Designing a nanobody against a DUF4440 domain-containing protein

The target is a DUF4440 domain-containing protein from Burkholderiaceae: MTTGPDFFDLAHKLEDTRWQLLLNADANALTDLLSDDLQFVHSSGLKDDKTNYLDAVRAGTVIYRSANSRIETVVPLGDESFVASGALKMEATVRGTERSLHSLFMVVWRREQETWRLVAHQTTLLPA

The starting nanobody, numbered sequentially along its chain: QVQLQESGGGLVQAGGSLRLSCAASGRSLSVYNMGWFRQAPGTEREFVAAIRPLLGTTYYADSVKGRFTISIDKAKNTVYLQMNSLKPEDTAVYYCAAEDLLSGSGGYDYWGQGTQVTVSS

This is the structural model for those sequences.
């Protein structure tokens, strides 16, 4: 008998919220959503912690213009965390260069007290 | 945790206008869906209006559509309800409420104390 949350619906809500904050460049609200333990791995291999990632958003070093994220799999890790994976099509400007990216993604979310926060993010570029 | 404080209620003549404010503290409104509800004595609390701050999408109960406008000032972390063409049946205590998008609860979890609106004929 399952009594835990519907992780698929939860993952959709959290990822949609995250992308809407990124598309609005709302770094202050992103601070609430990102774990202090954040490991953010970009398709380039660059790895940011929470501070570095937020600094990039605040400075306009990365600007997200559109994103279409499709969650395909959600794997609960107990009641307080999950791994979600799927596909992402994204338009961004990175250090002034326009990028159009099609990637697979994997994210880890964890409930920290009463707030779900993003703990890990990684993307792998798909061939054109 | 967000704390919500309503203000702007009072006594007004039918046909008049009022603007309610809901000041939020503790967290940015961007991680909440915000709503206004009202309750007259002897009735159940009813939905009035809602706004999704990130999208700007607004929703209204049929009884207030065209007369009330919900809006947000993100810099002041404040939600407003502009009430025009007020009728005696709008008399109620008005509550500001918040749904936390990061909690996973799915419902309005935070409520203000309410502000009284009285519309005289």
């Amino acid at each position: 008998m399952t009594t835990g949350p519907d992780f698929f619906d939860l993952a959709h809500k959290l990822e949609d919220t995250r992308w809407q904050l990124l598309l609005n460049a709302d770094a202050n609200a992103l601070t609430d959503l990102l774990s202090d333990d954040l490991q953010f791995v970009h398709s380039s291999g660059l790895k940011d912690d929470k501070t570095n990632y937020l600094d990039a958003v605040r400075a306009g070093t990365v600007i997200y213009r559109s994103a279409n994220s499709r969650i395909e799999t959600v794997v609960p890790l107990g009641d307080e965390s999950f791994v979600a994976s799927g596909a992402l099509k994204m338009e961004a400007t990175v250090r002034g260069t326009e990028r159009s990216l099609h990637s697979l993604f994997m994210v880890v979310w964890r409930r920290e007290q009463e707030t779900w926060r993003l703990v890990a993010h990684q993307t792998t570029l798909l061939p054109a | 945790q967000v704390q919500l404080q309503e203000s702007g209620g009072g006594l007004v003549q039918a046909g008049g206008s009022l603007r309610l404010s809901c000041a939020a503290s503790g967290r940015s409104l961007s991680v909440y869906n915000m709503g206004w509800f009202r309750q007259a004595p002897g009735t159940e609390r009813e939905f009035v209006a809602a706004i999704r701050p990130l999208l700007g999408t607004t929703y209204y109960a049929d009884s207030v559509k065209g007369r009330f406008t919900i809006s947000i000032d993100k810099a002041k972390n404040t939600v407003y309800l502009q009430m025009n063409s007020l009728k005696p049946e709008d008399t109620a205590v008005y509550y500001c409420a918040a749904e936390d998008l990061l909690s996973g609860s799915g419902g309005y979890d935070y409520w203000g104390q309410g502000t009284q609106v009285t519309v005289s004929s």

All structures and binding outcomes here are computed predictions, not experimental measurements.

1. The first candidate changes binder Ser28 to Val, Leu54 to His, Glu99 to Gln and Leu102 to Ser. In its parent, the starting design, Ser28 grazes target Ala29, Leu54 rests against target Gln20 and Leu21, and Glu99 forms a salt bridge with target Lys13. Leu102, in CDR3, nestles against target Asp32, Leu33 and Thr115, while its backbone hydrogen-bonds to that of target Trp116. Do these substitutions raise, lower or preserve predicted binding? Result: They lower it sharply. No reliable bound arrangement emerges. Giving up hydrophobic side chains and a charge pair is plausibly costly, but the effects cannot be separated.

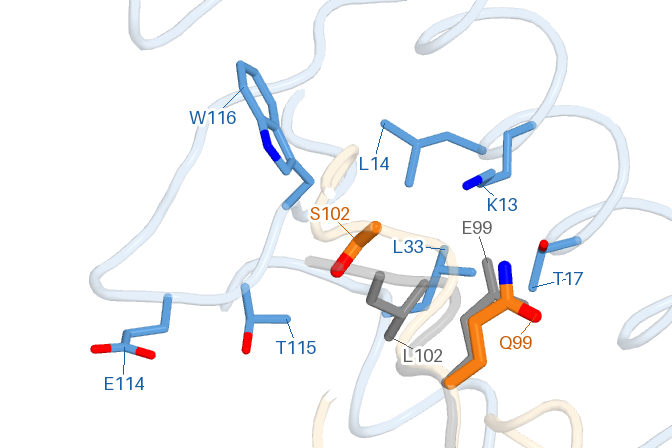
Leu102 to Ser and Glu99 to Gln are overlaid on the parent's pose, with old side chains gray, new ones orange and target residues, including Lys13, Leu33 and Trp116, blue. Dashes in these pictures mark polar contacts in a single prediction; a bond that most other predictions lack is treated as absent in the text.

2. Now take binder Val31 to Met, Leu54 to Trp, Leu102 to Asn and Gly106 to Gln. Val31 lightly brushes target Leu21 and Ala29, Gly106 just reaches target Lys13, and the leucines sit as before. Is this set expected to increase affinity? Result: No; a large decrease is expected. The binder cannot be placed with confidence. Asn is close to Leu in size but polar, so it may suit the surface at target Leu33 poorly, though the added bulk elsewhere could also matter.

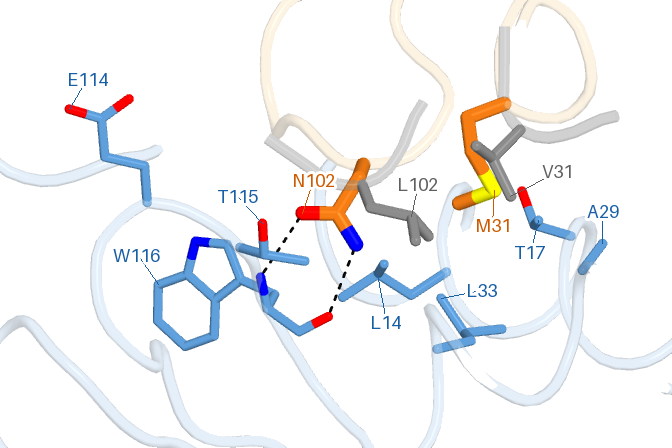
Leu102 to Asn and Val31 to Met are shown with target Ala29, Leu33, Thr115 and Trp116.

3. Binder Leu55, in CDR2, lies against target Gln20, and Leu101, in CDR3, against target Thr17. Can a candidate with Leu55 to Glu and Leu101 to Trp out-bind the parent? Result: No, it is predicted to fall far short. There is no trustworthy complex to inspect. Glu might be repelled by nearby target Asp16, and Trp might be too large to lie against the helix at Thr17.

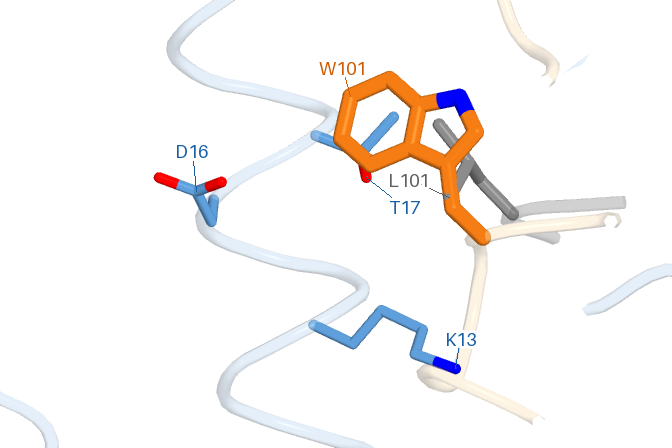
Leu101 to Trp is overlaid on the parent's pose beside target Lys13, Asp16 and Thr17.

4. Consider binder Arg27 to Thr, Ser28 to Phe, Leu55 to Thr and Leu102 to Met. Arg27 skims target Asp32 and Thr115, both of which Leu102 contacts more closely; Ser28 grazes target Ala29, and Leu55 meets target Gln20. Does predicted binding rise, fall or hold? Result: It falls steeply. The binder's position becomes uncertain. Met stays hydrophobic but lacks the branched shape of Leu, which may matter, although any of the other substitutions could be responsible.

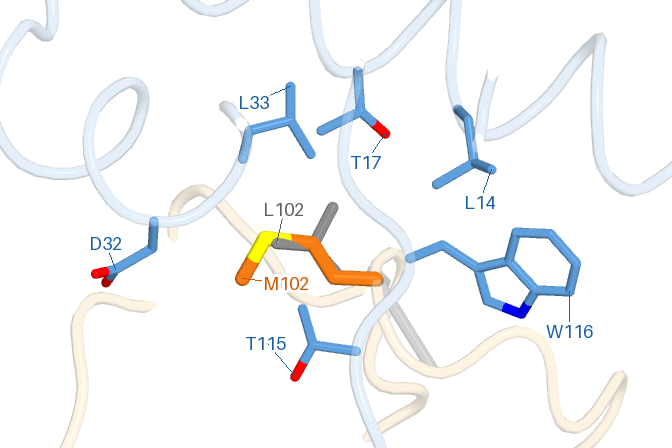
Leu102 to Met is shown among target Asp32, Leu33, Thr115 and Trp116.

5. Binder Gly106, in CDR3, makes only glancing contact with target Lys13. Is Gly106 to Ser alone expected to increase affinity? Result: Yes, an increase is expected, and this candidate becomes the parent. Ser106 has no lasting contact with the target, but its neighbor Ser105 gains a backbone hydrogen bond to target Lys13. The benefit is probably indirect: Ser allows fewer backbone shapes than Gly and may steady the loop in a useful one.

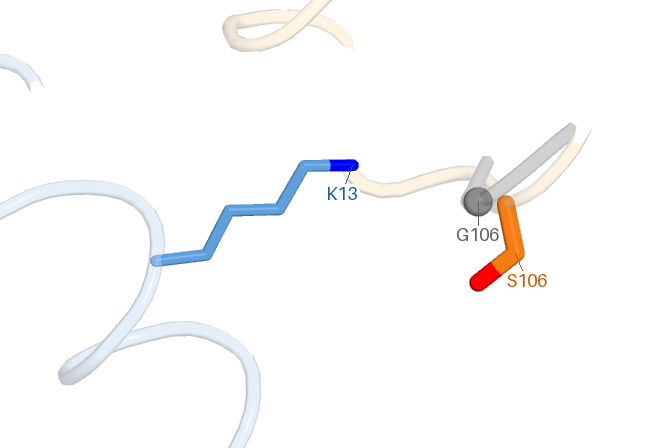
Gly106 to Ser is shown with target Lys13.

6. Binder Leu101 rests on target Thr17. Can a candidate carrying only Leu101 to Tyr out-bind the parent? Result: No, its predicted binding is far weaker. No convincing complex forms in the model, and here the loss belongs to a single substitution. Together with the earlier Trp, it suggests that a large aromatic ring fits poorly against this target helix.

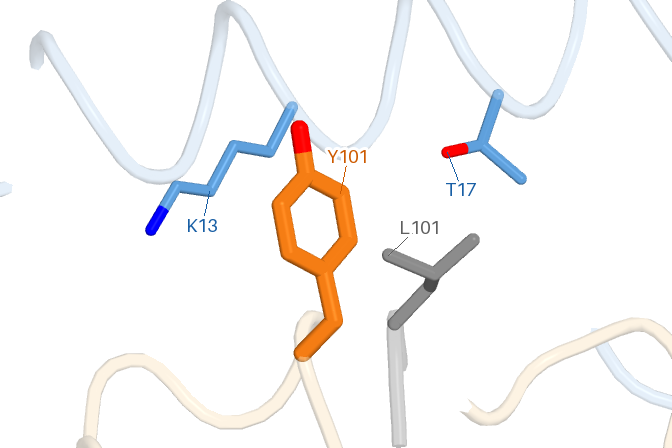
Leu101 to Tyr is shown beside target Lys13 and Thr17.

7. In CDR3, binder Gly104 only brushes target Leu10 and Trp116, while Ser105 has its backbone hydrogen bond to target Lys13. Do Gly104 to Asp and Ser105 to Arg raise, lower or preserve predicted binding? Result: They raise it, and both pass into the parent. Asp104 settles against target Pro5, Leu10 and Trp116, forms a salt bridge with target Arg111 and hydrogen-bonds to Trp116. Arg105 keeps the backbone bond to Lys13, and binder Ser103 gains one too. Asp seems to fill space that Gly leaves empty while offering a complementary charge, but neither substitution is tested alone.

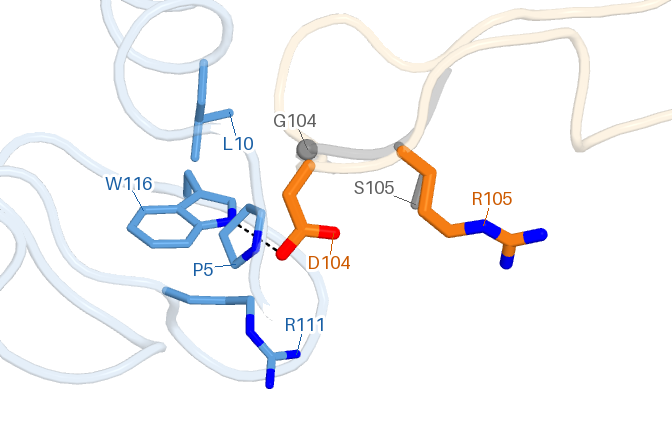
Gly104 to Asp and Ser105 to Arg are shown with target Pro5, Leu10, Arg111 and Trp116.

8. Next come binder Leu54 to Met, Leu101 to Ala, Leu102 to Phe and Asp104 to Trp. Leu54 covers target Thr17, Gln20 and Leu21, and Leu101 also meets Thr17. Leu102 sits against target Asp32, Leu33 and Thr115, and Asp104 holds the contacts just described. Should we expect higher affinity? Result: No; a large decrease is expected. No dependable binding mode appears. All the new side chains are largely nonpolar, so hydrophobic character alone seems insufficient without the right size and shape.

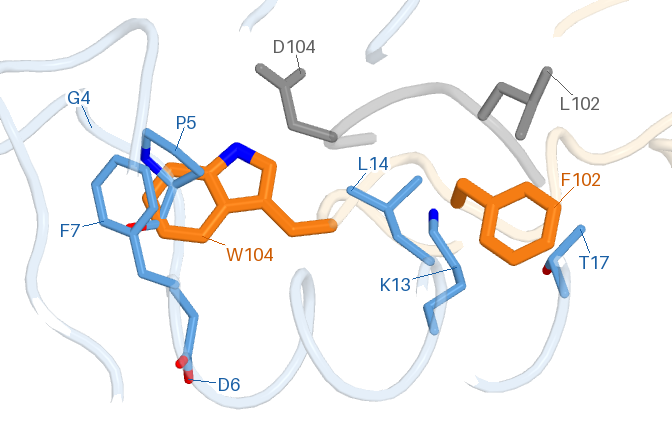
Leu102 to Phe and Asp104 to Trp are overlaid on the parent's pose near target Pro5, Phe7, Lys13 and Thr17.

9. Binder Ser28 now rests against target Ala29, and Leu101 against target Thr17. Can Ser28 to Gly with Leu101 to Ile out-bind the parent? Result: No, the pair is predicted to fall well short. The modelled placement is too uncertain to show contacts. Ile matches Leu in size but branches nearer the backbone, so position 101 may be sensitive to shape as well as bulk. Gly could also loosen CDR1.

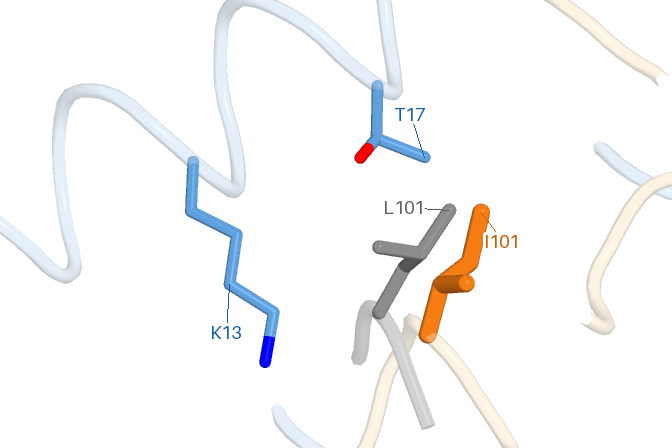
Leu101 to Ile is shown beside target Lys13 and Thr17.

10. Binder Val31, in CDR1, lightly touches target Leu21 and Ala29. Does Val31 to Thr raise, lower or preserve predicted binding? Result: It roughly preserves it, and the parent stays. Thr, similar in shape, keeps those light contacts and also grazes target Asp32. Binder Arg27 comes to rest on Asp32, while Asp104 loses its salt bridge to target Arg111. These shifts may offset each other, or each may matter little.

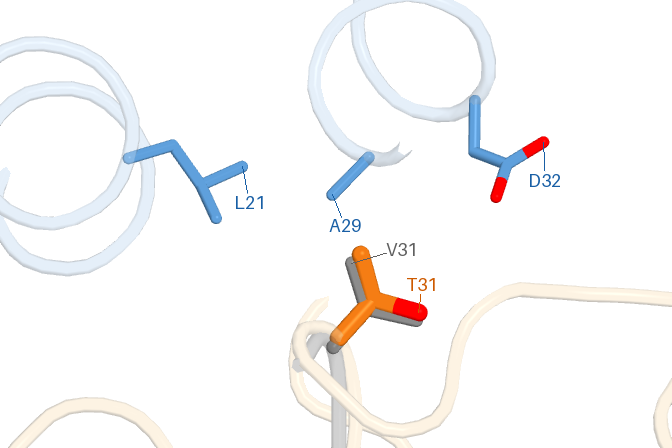
Val31 to Thr is shown with target Leu21, Ala29 and Asp32.

11. Binder Leu102 lies against target Asp32, Leu33 and Thr115, backbone bonded to Trp116, and Arg105 makes a backbone hydrogen bond to target Lys13. Are Leu102 to Tyr and Arg105 to Trp expected to increase affinity? Result: No; a steep drop is expected. The binder finds no well-defined position. Both new residues could in principle keep the backbone bonds, so crowding by one or both rings is a reasonable guess.

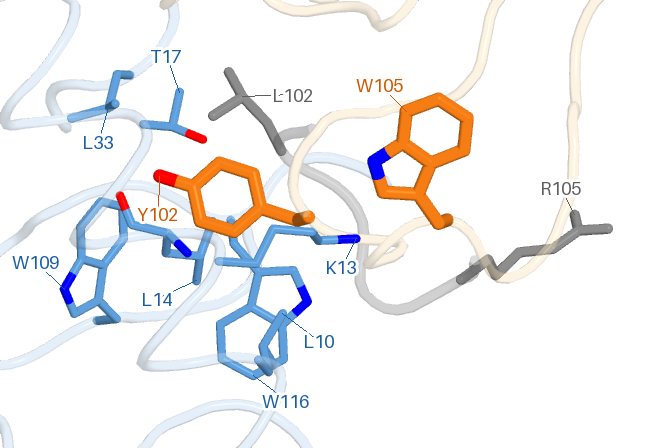
Leu102 to Tyr and Arg105 to Trp are overlaid on the parent's pose near target Leu10, Lys13, Leu33 and Trp116.

12. Suppose we change binder Leu102 to His and Asp104 to Trp. Both old residues hydrogen-bond to target Trp116, with Leu102 also against target Leu33 and Asp104 paired with target Arg111. Can this candidate out-bind the parent? Result: No, it falls far behind in predicted binding. Its contacts cannot be read reliably. His puts a polar ring in place of an aliphatic chain, and Trp trades a compact acid for bulk; either could unseat CDR3.

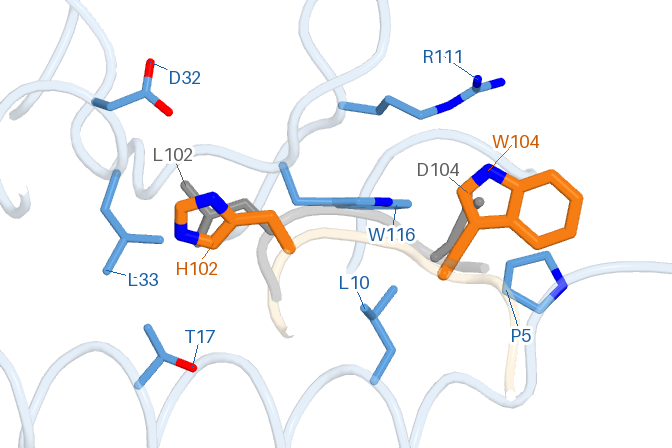
Leu102 to His and Asp104 to Trp are shown with target Pro5, Leu10, Leu33, Arg111 and Trp116.

13. Now try binder Val31 to Thr, Pro53 to Thr, Leu55 to Lys and Tyr108 to Phe. Val31 skims target Leu21 and Ala29, Leu55 lies on target Gln20, and Pro53 and Tyr108 have no persistent target contact. Does predicted binding rise, fall or hold? Result: It rises, and all four enter the parent. Lys55 forms a salt bridge with target Asp16, and Thr31 sits against target Ala29; Thr53 and Phe108 still make no stable contact. Binder Arg27 leans on target Asp32 and hydrogen-bonds to Thr115, and binder Asp100 gains a backbone hydrogen bond to target Lys13. Asp104, however, loses its salt bridge and hydrogen bond. The new charge pair is a tempting explanation, especially as Thr31 alone ties, but no candidate isolates it.

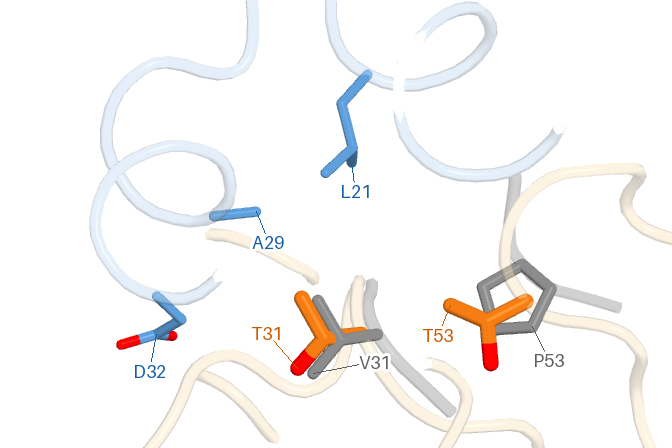
Val31 to Thr and Pro53 to Thr are shown with target Leu21, Ala29 and Asp32.

14. Binder Leu29, in CDR1, does not consistently touch the target. Is Leu29 to Val expected to increase affinity? Result: No; essentially no change is expected, and the parent is kept. Val29 likewise has no regular target partner. The salt bridge from binder Lys55 to target Asp16 disappears at no evident cost, which cautions against crediting it with the previous gain.

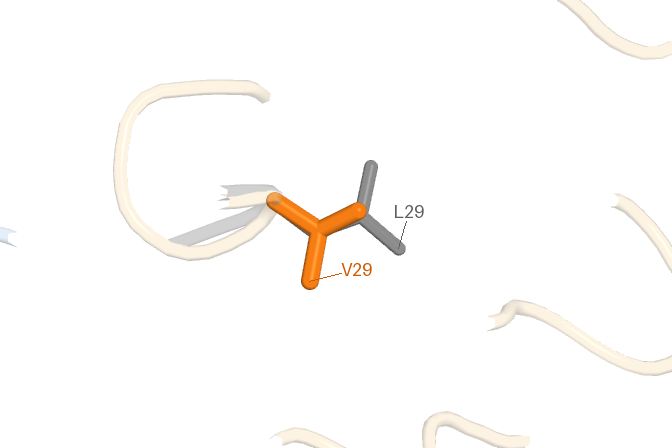
Leu29 to Val is shown with no target residue close enough to draw.

15. In this parent, binder Ser28 rests on target Ala29 and makes a backbone hydrogen bond to target Asp32, while Leu101 only grazes target Lys13, Leu14 and Thr17. Can Ser28 to Asn with Leu101 to Tyr out-bind it? Result: No, predicted binding is much weaker. No credible complex emerges. Tyr101 is the likelier cause, given its effect alone, although Asn28 may contribute. A light contact need not mean room for a larger residue.

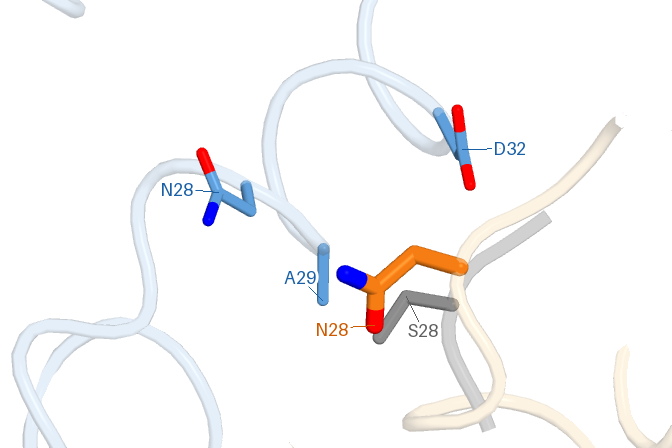
Binder Ser28 to Asn is shown with the target's own Asn28, Ala29 and Asp32.

16. Take binder Thr31 to Val, Arg52 to Lys, Asp104 to Pro and Phe108 to Tyr. Thr31 meets target Ala29, and Asp104 lies against target Pro5, Leu10 and Trp116. Arg52, originally paired with target Asp16, now lacks a steady partner, as does Phe108. Is predicted binding raised, lowered or preserved? Result: It is lowered, and the parent stands. Pro104 contacts target Leu10 and Lys13, Val31 merely brushes target Leu21, Ala29 and Asp32, and Lys52 and Tyr108 hold no firm contact. Binder Leu101 settles back on target Thr17 and Ser103 hydrogen-bonds to the backbone of target Glu114, but Arg27 loses its hold on target Asp32 and Thr115, and Ser28 its bond to Asp32. A looser CDR1 and a CDR3 constrained by Pro may outweigh the gains.

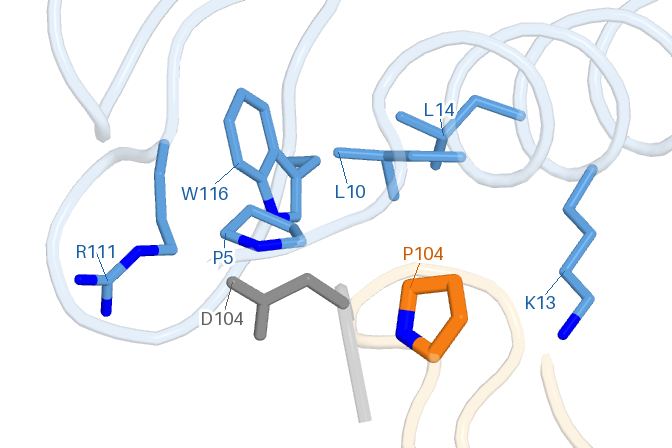
Asp104 to Pro is shown with target Pro5, Leu10, Lys13, Arg111 and Trp116.

The best design is candidate 13, predicted to bind far better than the start, with a confidently modelled interface. It carries Val31 to Thr, Pro53 to Thr, Leu55 to Lys, Gly104 to Asp, Ser105 to Arg, Gly106 to Ser and Tyr108 to Phe.

Its sequence: QVQLQESGGGLVQAGGSLRLSCAASGRSLSTYNMGWFRQAPGTEREFVAAIRTLKGTTYYADSVKGRFTISIDKAKNTVYLQMNSLKPEDTAVYYCAAEDLLSDRSGFDYWGQGTQVTVSS

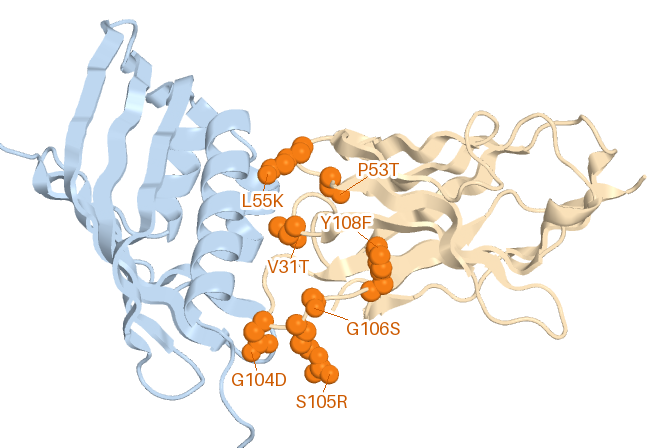
The whole final complex is shown with the target pale blue, the binder pale orange and side chains that differ from the start as orange spheres.

What, then, does this target want? The predictions favor Leu at binder position 102, against target Asp32, Leu33 and Thr115 and backbone bonded to Trp116, and Leu at 54, against target Thr17, Gln20 and Leu21. Every candidate replacing either fares much worse, though always with other substitutions present. They also favor keeping Leu101, where Tyr alone is enough to spoil predicted binding.

Further along CDR3, they favor a compact Asp104 against target Pro5, Leu10 and Trp116, Ser over Gly at 106, and a loop that offers target Lys13 backbone hydrogen bonds from binder positions 100, 103 and 105. Polar binder residues complete the interface: Gln1 and Arg27 bond to target Thr115, Ser30 bonds to target Asp26, small Ser28 and Thr31 meet target Ala29, and Lys55 pairs with target Asp16, although individual salt bridges appear dispensable. The predictions argue against aromatic bulk at 101 and, less directly, against large rings at 102, 104 or 105 and polar replacements for Leu102.